Q: The target is a DUF6876 domain-containing protein from Chryseobacterium.

Target sequence: MTKRIKRRNSANELYDNYTFPQKLIQYRNGIHITEGIYDIVHNENFSQIIDIICRHKKNFEVEIWKFSRQHENRFTLMASNTLNIPFLKLENIEADFYFDDLILIKKNRLICLPIEENLY

Starting minibinder: NDPFYTNKDIKEIVAIIRRLQKEYGFSPNDEELLYKLFNYVVDEGEYDLDKIEKLLIEKIKEYQ

This is the structural model for those sequences.
Amino acid sequence: MTKRIKRRNSANELYDNYTFPQKLIQYRNGIHITEGIYDIVHNENFSQIIDIICRHKKNFEVEIWKFSRQHENRFTLMASNTLNIPFLKLENIEADFYFDDLILIKKNRLICLPIEENLY
Amino acid sequence: NDPFYTNKDIKEIVAIIRRLQKEYGFSPNDEELLYKLFNYVVDEGEYDLDKIEKLLIEKIKEYQ
Repeated sequence: MTKRIKRRNSANELYDNYTFPQKLIQYRNGIHITEGIYDIVHNENFSQIIDIICRHKKNFEVEIWKFSRQHENRFTLMASNTLNIPFLKLENIEADFYFDDLILIKKNRLICLPIEENLY
Repeated sequence: NDPFYTNKDIKEIVAIIRRLQKEYGFSPNDEELLYKLFNYVVDEGEYDLDKIEKLLIEKIKEYQ
């Protein structure tokens, strides 16, 4: 019998059809979200994580946020600057999220997908 | 209006840290020490490079 190697299932690879600028959506705490983030929040039950990111004090001009599965329904949320120096790590977050990871960009009071970063 | 570190700021802070690592006898490639010192500056909320360097000198001495 052949064991099948499990591939990581990244949300960024599936949510990849956001290539034109759209009207930004006001979310909360003076932060706007893109269409791609809006769709992930609603399709993937992601509002808990976006709320954490919105509440966190802005430390850097550009912040890279990565949400990654540890095991089962437990996840890590990590934030880094553009030199990849981590400044936040929250572990053991319980979430009902289908994908294994998702990378988000926070800049200019906007949260977007990496593919959307240069559209705004 | 809460201040934040620009992309230029983080480059300048890292350059100070790498210089101090060498001066105080640490490897300039010690990334763990770099992260500890960098995050110390961020936690203190200091944005003036002269004050940042003074903070870092006092902190790096604790690791010797």

All structures and outcomes here come from computed predictions, not from measurements. In the first round, what does F4V/I10V do to the binder?

A: Predicted binding is greatly improved, and this variant becomes the incumbent. The binder's loop residue F4 lies against target K58, N59, F60 and E61, while V4 touches just N59 and F60. In helix 1, V10 keeps isoleucine's contacts with target F60, N81 and L83. Smaller side chains may fit more comfortably, but the contacts alone do not explain the gain.

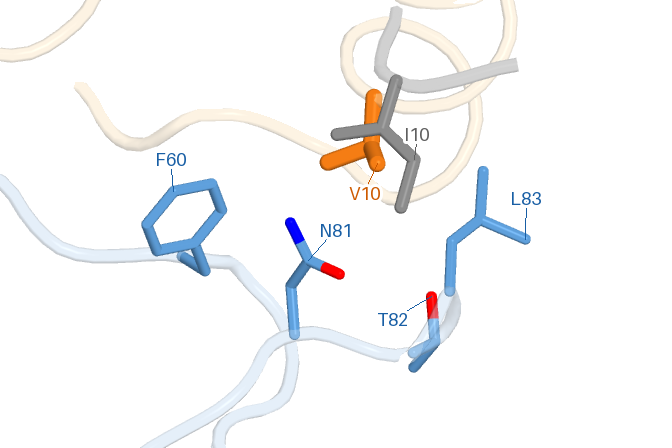
I10V beside target F60, N81 and L83, with the old side chain gray, the new one orange and target residues blue. Only one of the repeated predictions is pictured each time, with dashes for its possible hydrogen bonds; some don't hold up in repeat predictions, and the text doesn't count them.

Q: What about V4T/F38L/G45N?

A: Predicted binding is sharply reduced, with no reliable bound arrangement. Threonine adds polarity where V4 meets target N59 and F60. In helix 2, leucine replaces a ring resting on target F60 and I85, while G45 has no consistent partner to lose. Poorer nonpolar packing around F60 is a plausible cause.

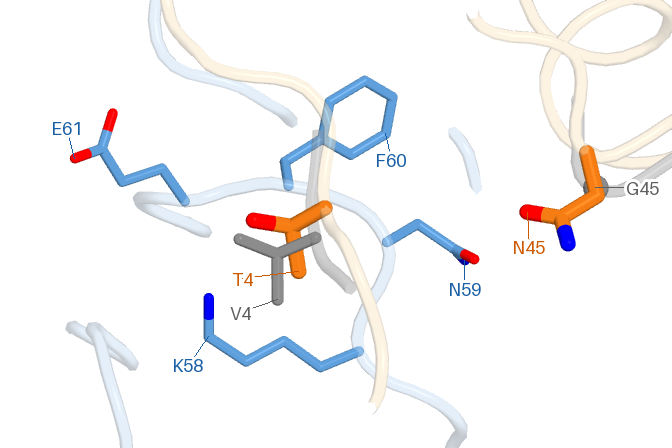
V4T and G45N near target K58, N59, F60 and E61.

Q: How does Y5L/N7Q/N39G fare?

A: It greatly reduces predicted binding and leaves the binder's placement uncertain. In the incumbent, loop residue Y5 pairs its backbone with target N59 and E61, N7 in helix 1 hydrogen-bonds to target E61 and T82, and N39 in helix 2 bonds to the backbone of target P86. The mutations could disturb any of these links.

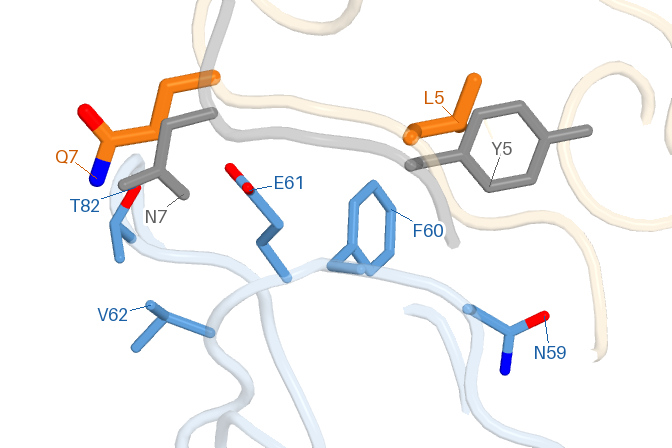
Y5L and N7Q with target N59, F60, E61 and T82.

Q: And Y5K/D43E?

A: Predicted binding is much reduced, and no dependable complex emerges. Lysine can still make backbone bonds, but lacks the ring that Y5 lays on target F60. Lengthening D43 in helix 2 might also upset its hydrogen bond with target K58.

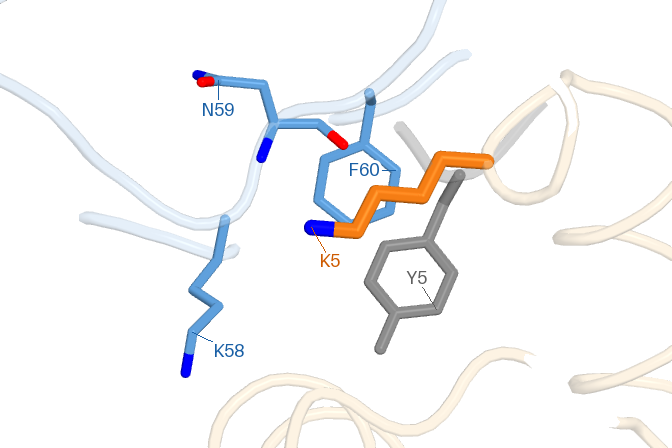
Y5K overlaid on the incumbent's pose, by target K58, N59 and F60.

Q: What happens with V14M/V42Y?

A: There is a large reduction in predicted binding. V14 in helix 1 touches target L83, and V42 in helix 2 touches target K58. The replacements may be too bulky, though the variant's position is too uncertain to show that.

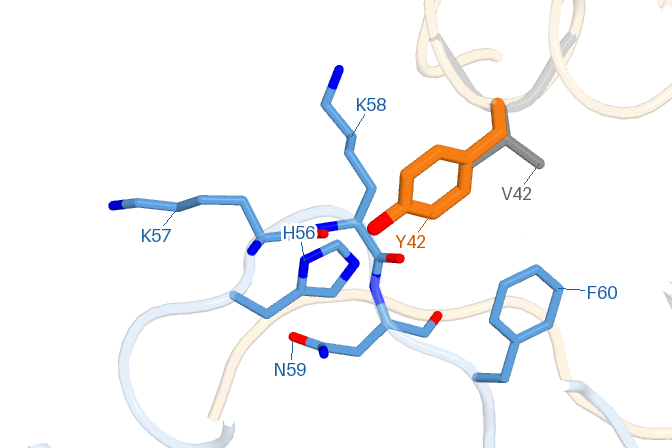
V42Y superimposed on the incumbent's pose, near target K57, K58 and F60.

Q: What does V10L/F38L change?

A: Predicted binding is strongly reduced. L10 still reaches target N81 and L83, and L38 still reaches I85, but both lose target F60. New contacts from binder D2, V4 and L34 to target K57, K58 and I85, respectively, do not compensate. This suggests that covering F60 takes the right shape as well as hydrophobicity.

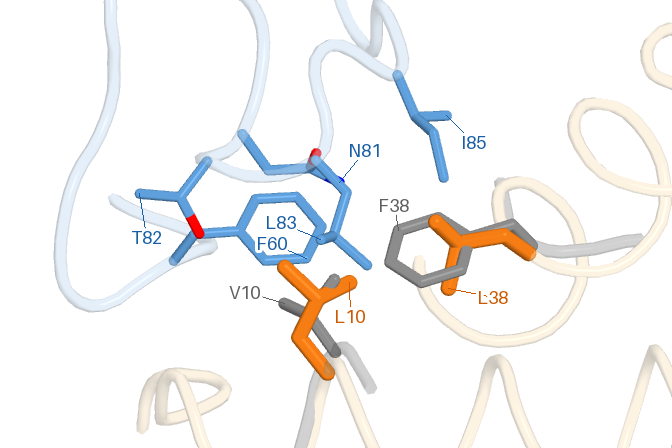
V10L and F38L among target F60, N81, L83 and I85.

Q: How about V4I/N7F?

A: This pair reduces predicted binding substantially, and the binder has no clear placement. Isoleucine adds bulk beside target N59 and F60. Phenylalanine cannot reproduce the side-chain hydrogen bond from N7 to target T82, and may crowd target E61.

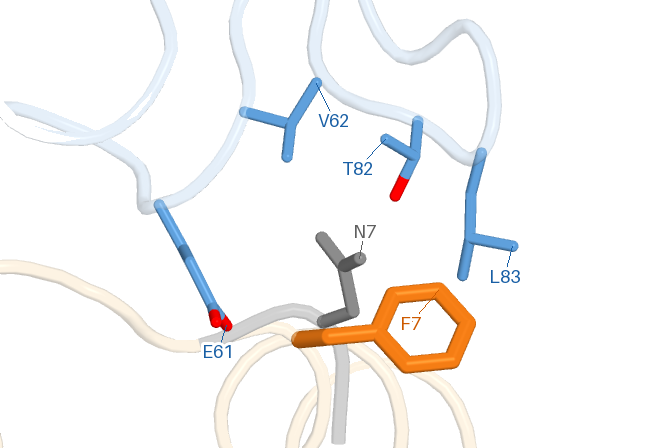
N7F next to target E61, V62, T82 and L83.

Q: What comes of Y5N/V10L?

A: Predicted binding is again greatly reduced, without a trustworthy complex. Binder Y5 and V10 both touch target F60, so removing one's ring and changing the other's branching may loosen that cluster.

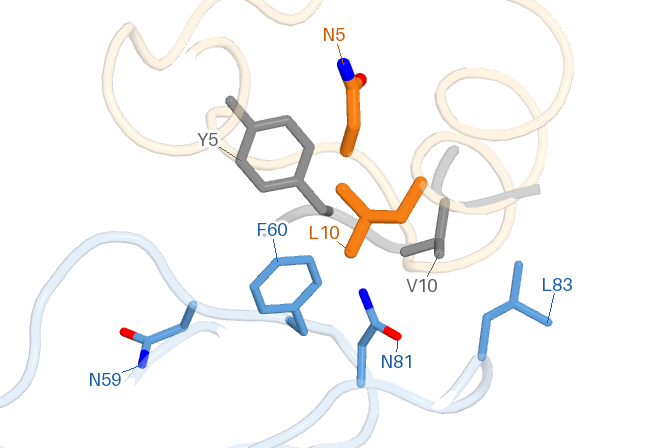
Y5N and V10L laid over the incumbent's pose, with target N59, F60, N81 and L83.

Q: And the round with N1D/Y35E/V42T?

A: Predicted binding is improved, and all three mutations enter the incumbent. T42 keeps valine's packing against target K58 and adds a hydrogen bond to it, as suits a similar shape bearing a hydroxyl. In helix 2, E35 retains tyrosine's contact with target P86 but loses I85. Position 1 has no stable contact either way. Elsewhere, binder N39 gains a bond to K58 and packing on target F87, while V10 loses target N81. The bonds around K58 may explain the gain, but no mutation is tested alone.

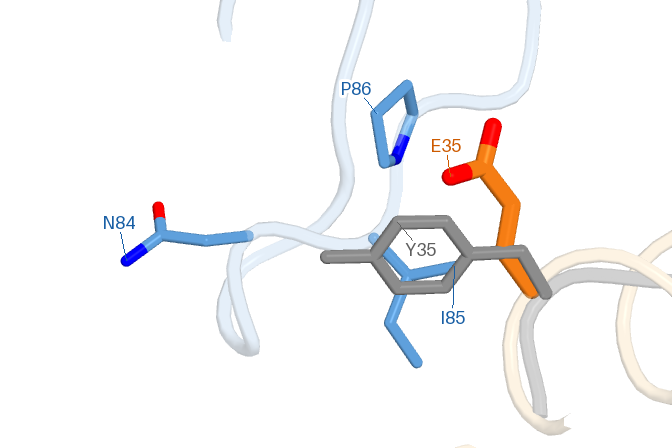
Y35E alongside target N84, I85 and P86.

Q: What follows from D2S/V10I?

A: Predicted binding is reduced by a wide margin, and the docking becomes uncertain. Serine removes the charge behind the salt bridge from binder loop residue D2 to target R109. Isoleucine restores the original bulk beside target F60 and L83. Either could contribute.

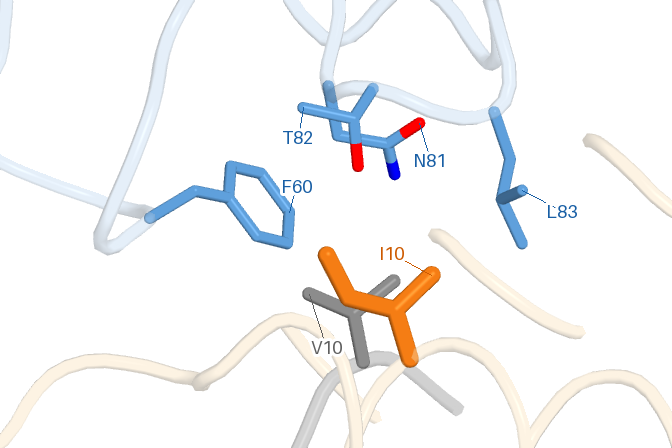
V10I facing target F60, N81 and L83.

Q: What is the result for D2L/E35K?

A: It is a steep reduction in predicted binding, with no settled arrangement. Leucine cannot form the salt bridge to target R109, and lysine reverses the charge beside target P86. Losing both acids may suit this site poorly, given the target's positive K58 and R109.

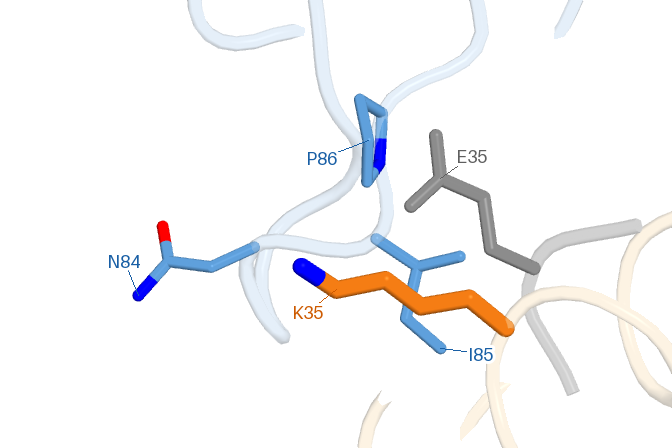
E35K near target N84, I85 and P86.

Q: How does N7L/V10N compare?

A: Predicted binding is heavily reduced, and the new contacts cannot be read reliably. N7, which bonds to target T82, turns nonpolar, while V10, which rests on target F60 and L83, turns polar. Each probably mismatches its surroundings.

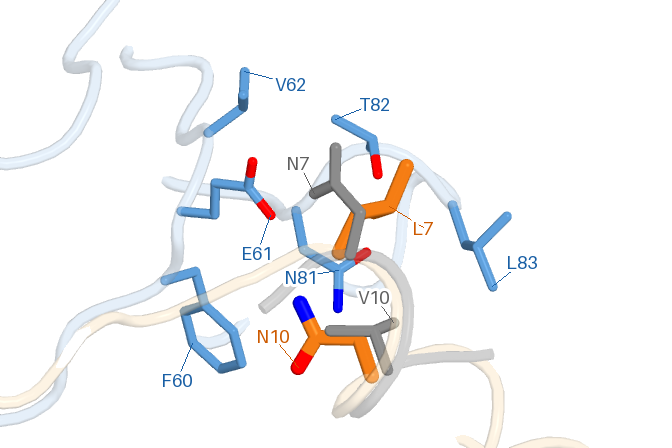
N7L and V10N mapped onto the incumbent's pose, beside target F60, E61, T82 and L83.

Q: What about D2Q/V14A/F38Y?

A: Together they greatly reduce predicted binding, leaving the complex unresolved. Glutamine lacks the charge that pairs with target R109, alanine offers less surface to target L83, and tyrosine brings a hydroxyl toward target F60 and I85. Their effects cannot be separated.

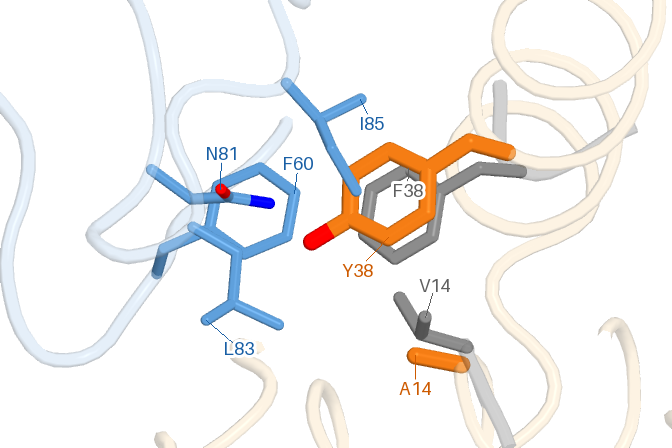
F38Y and V14A overlaid on the incumbent's pose, with target F60, L83 and I85.

Q: And F38H/N39M/D43R?

A: Predicted binding is severely reduced, with no convincing placement. Histidine is more polar than the ring covering target F60 and I85. Methionine cannot replace N39's bonds to target K58 and P86. Arginine puts a positive charge where D43 forms a salt bridge with K58, probably causing repulsion.

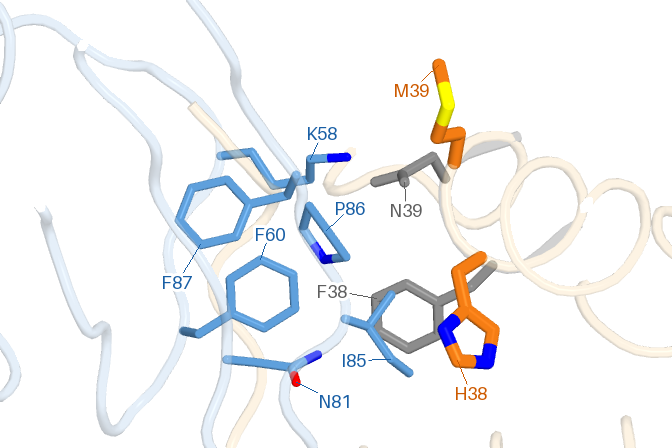
F38H and N39M set onto the incumbent's pose, near target K58, F60, I85 and P86.

Q: What does V4K/V10I/T42V do?

A: It leaves predicted binding far reduced and the binder's position in doubt. Lysine puts a long, charged chain where V4 now touches target N59, F60 and E61. The two reversions add bulk near target L83 and remove the hydroxyl that bonds to target K58. Any of these may be responsible.

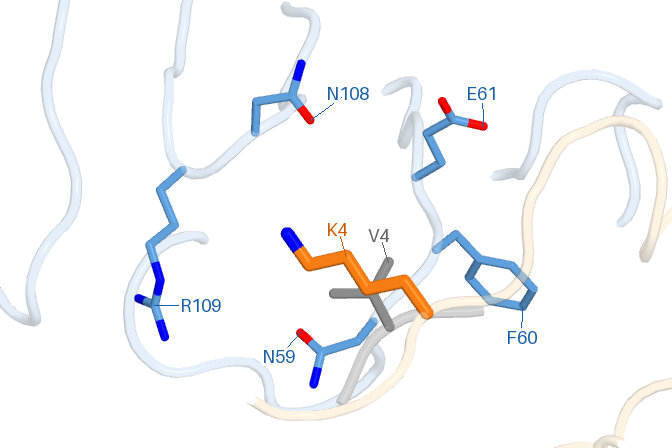
V4K with target N59, F60, E61 and R109.

Q: How does L34M/G45A turn out?

A: Predicted binding is improved, so both helix 2 mutations are kept. L34 only grazes target I85, whereas the longer, flexible M34 settles against it. A45, like glycine, makes no lasting contact, but may steady the helix. Binder loop residue Y47 gains hydrogen bonds to the backbone of target K57 and N59, while N7 loses its bond to target T82. Neither mutation can take sole credit.

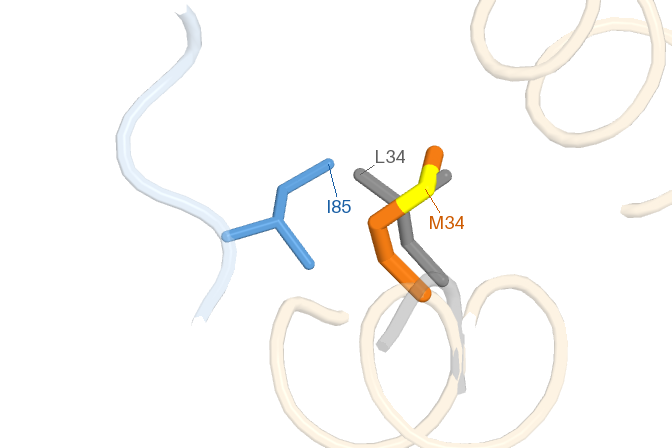
L34M beside target I85.

Q: Which design is best overall?

A: It is the incumbent carrying N1D/F4V/I10V/L34M/Y35E/V42T/G45A. Its predicted binding is greatly improved over the start, and its interface is modelled with confidence.

Final sequence: DDPVYTNKDVKEIVAIIRRLQKEYGFSPNDEELMEKLFNYVTDEAEYDLDKIEKLLIEKIKEYQ

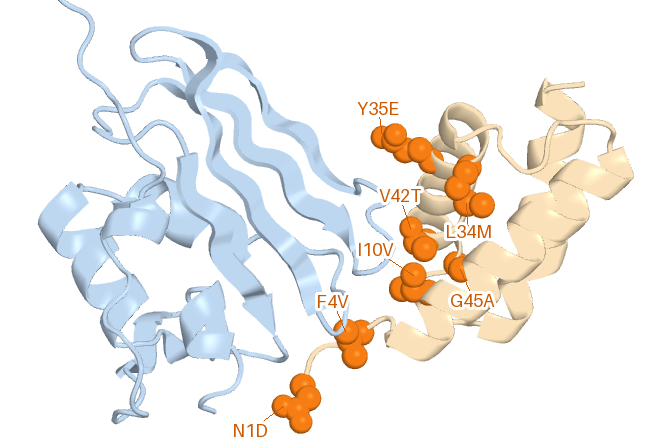
The final complex, with the target pale blue, the binder pale orange and side chains that differ from the start as orange spheres.

Q: What does this target want from a binder?

A: The predictions favor nonpolar cover for target F60, L83 and I85: compact valines at binder positions 10 and 14, aromatic Y5 and F38, and flexible M34. Beside these, a small V4 meets target N59, while the backbones of Y5 and N7 bond along the target's N59 to E61 loop.

They also favor polar partners for target K58, namely the binder's N39 amide, T42 hydroxyl and D43 acid. Acidic D2 pairs with target R109, and Y47 bonds to the target backbone.

The predictions disfavor variants that enlarge positions 4 or 10, replace Y5, N7 or F38, or remove the partners of target K58 and R109. Because the mutations always come in groups, these preferences for individual positions remain inferences.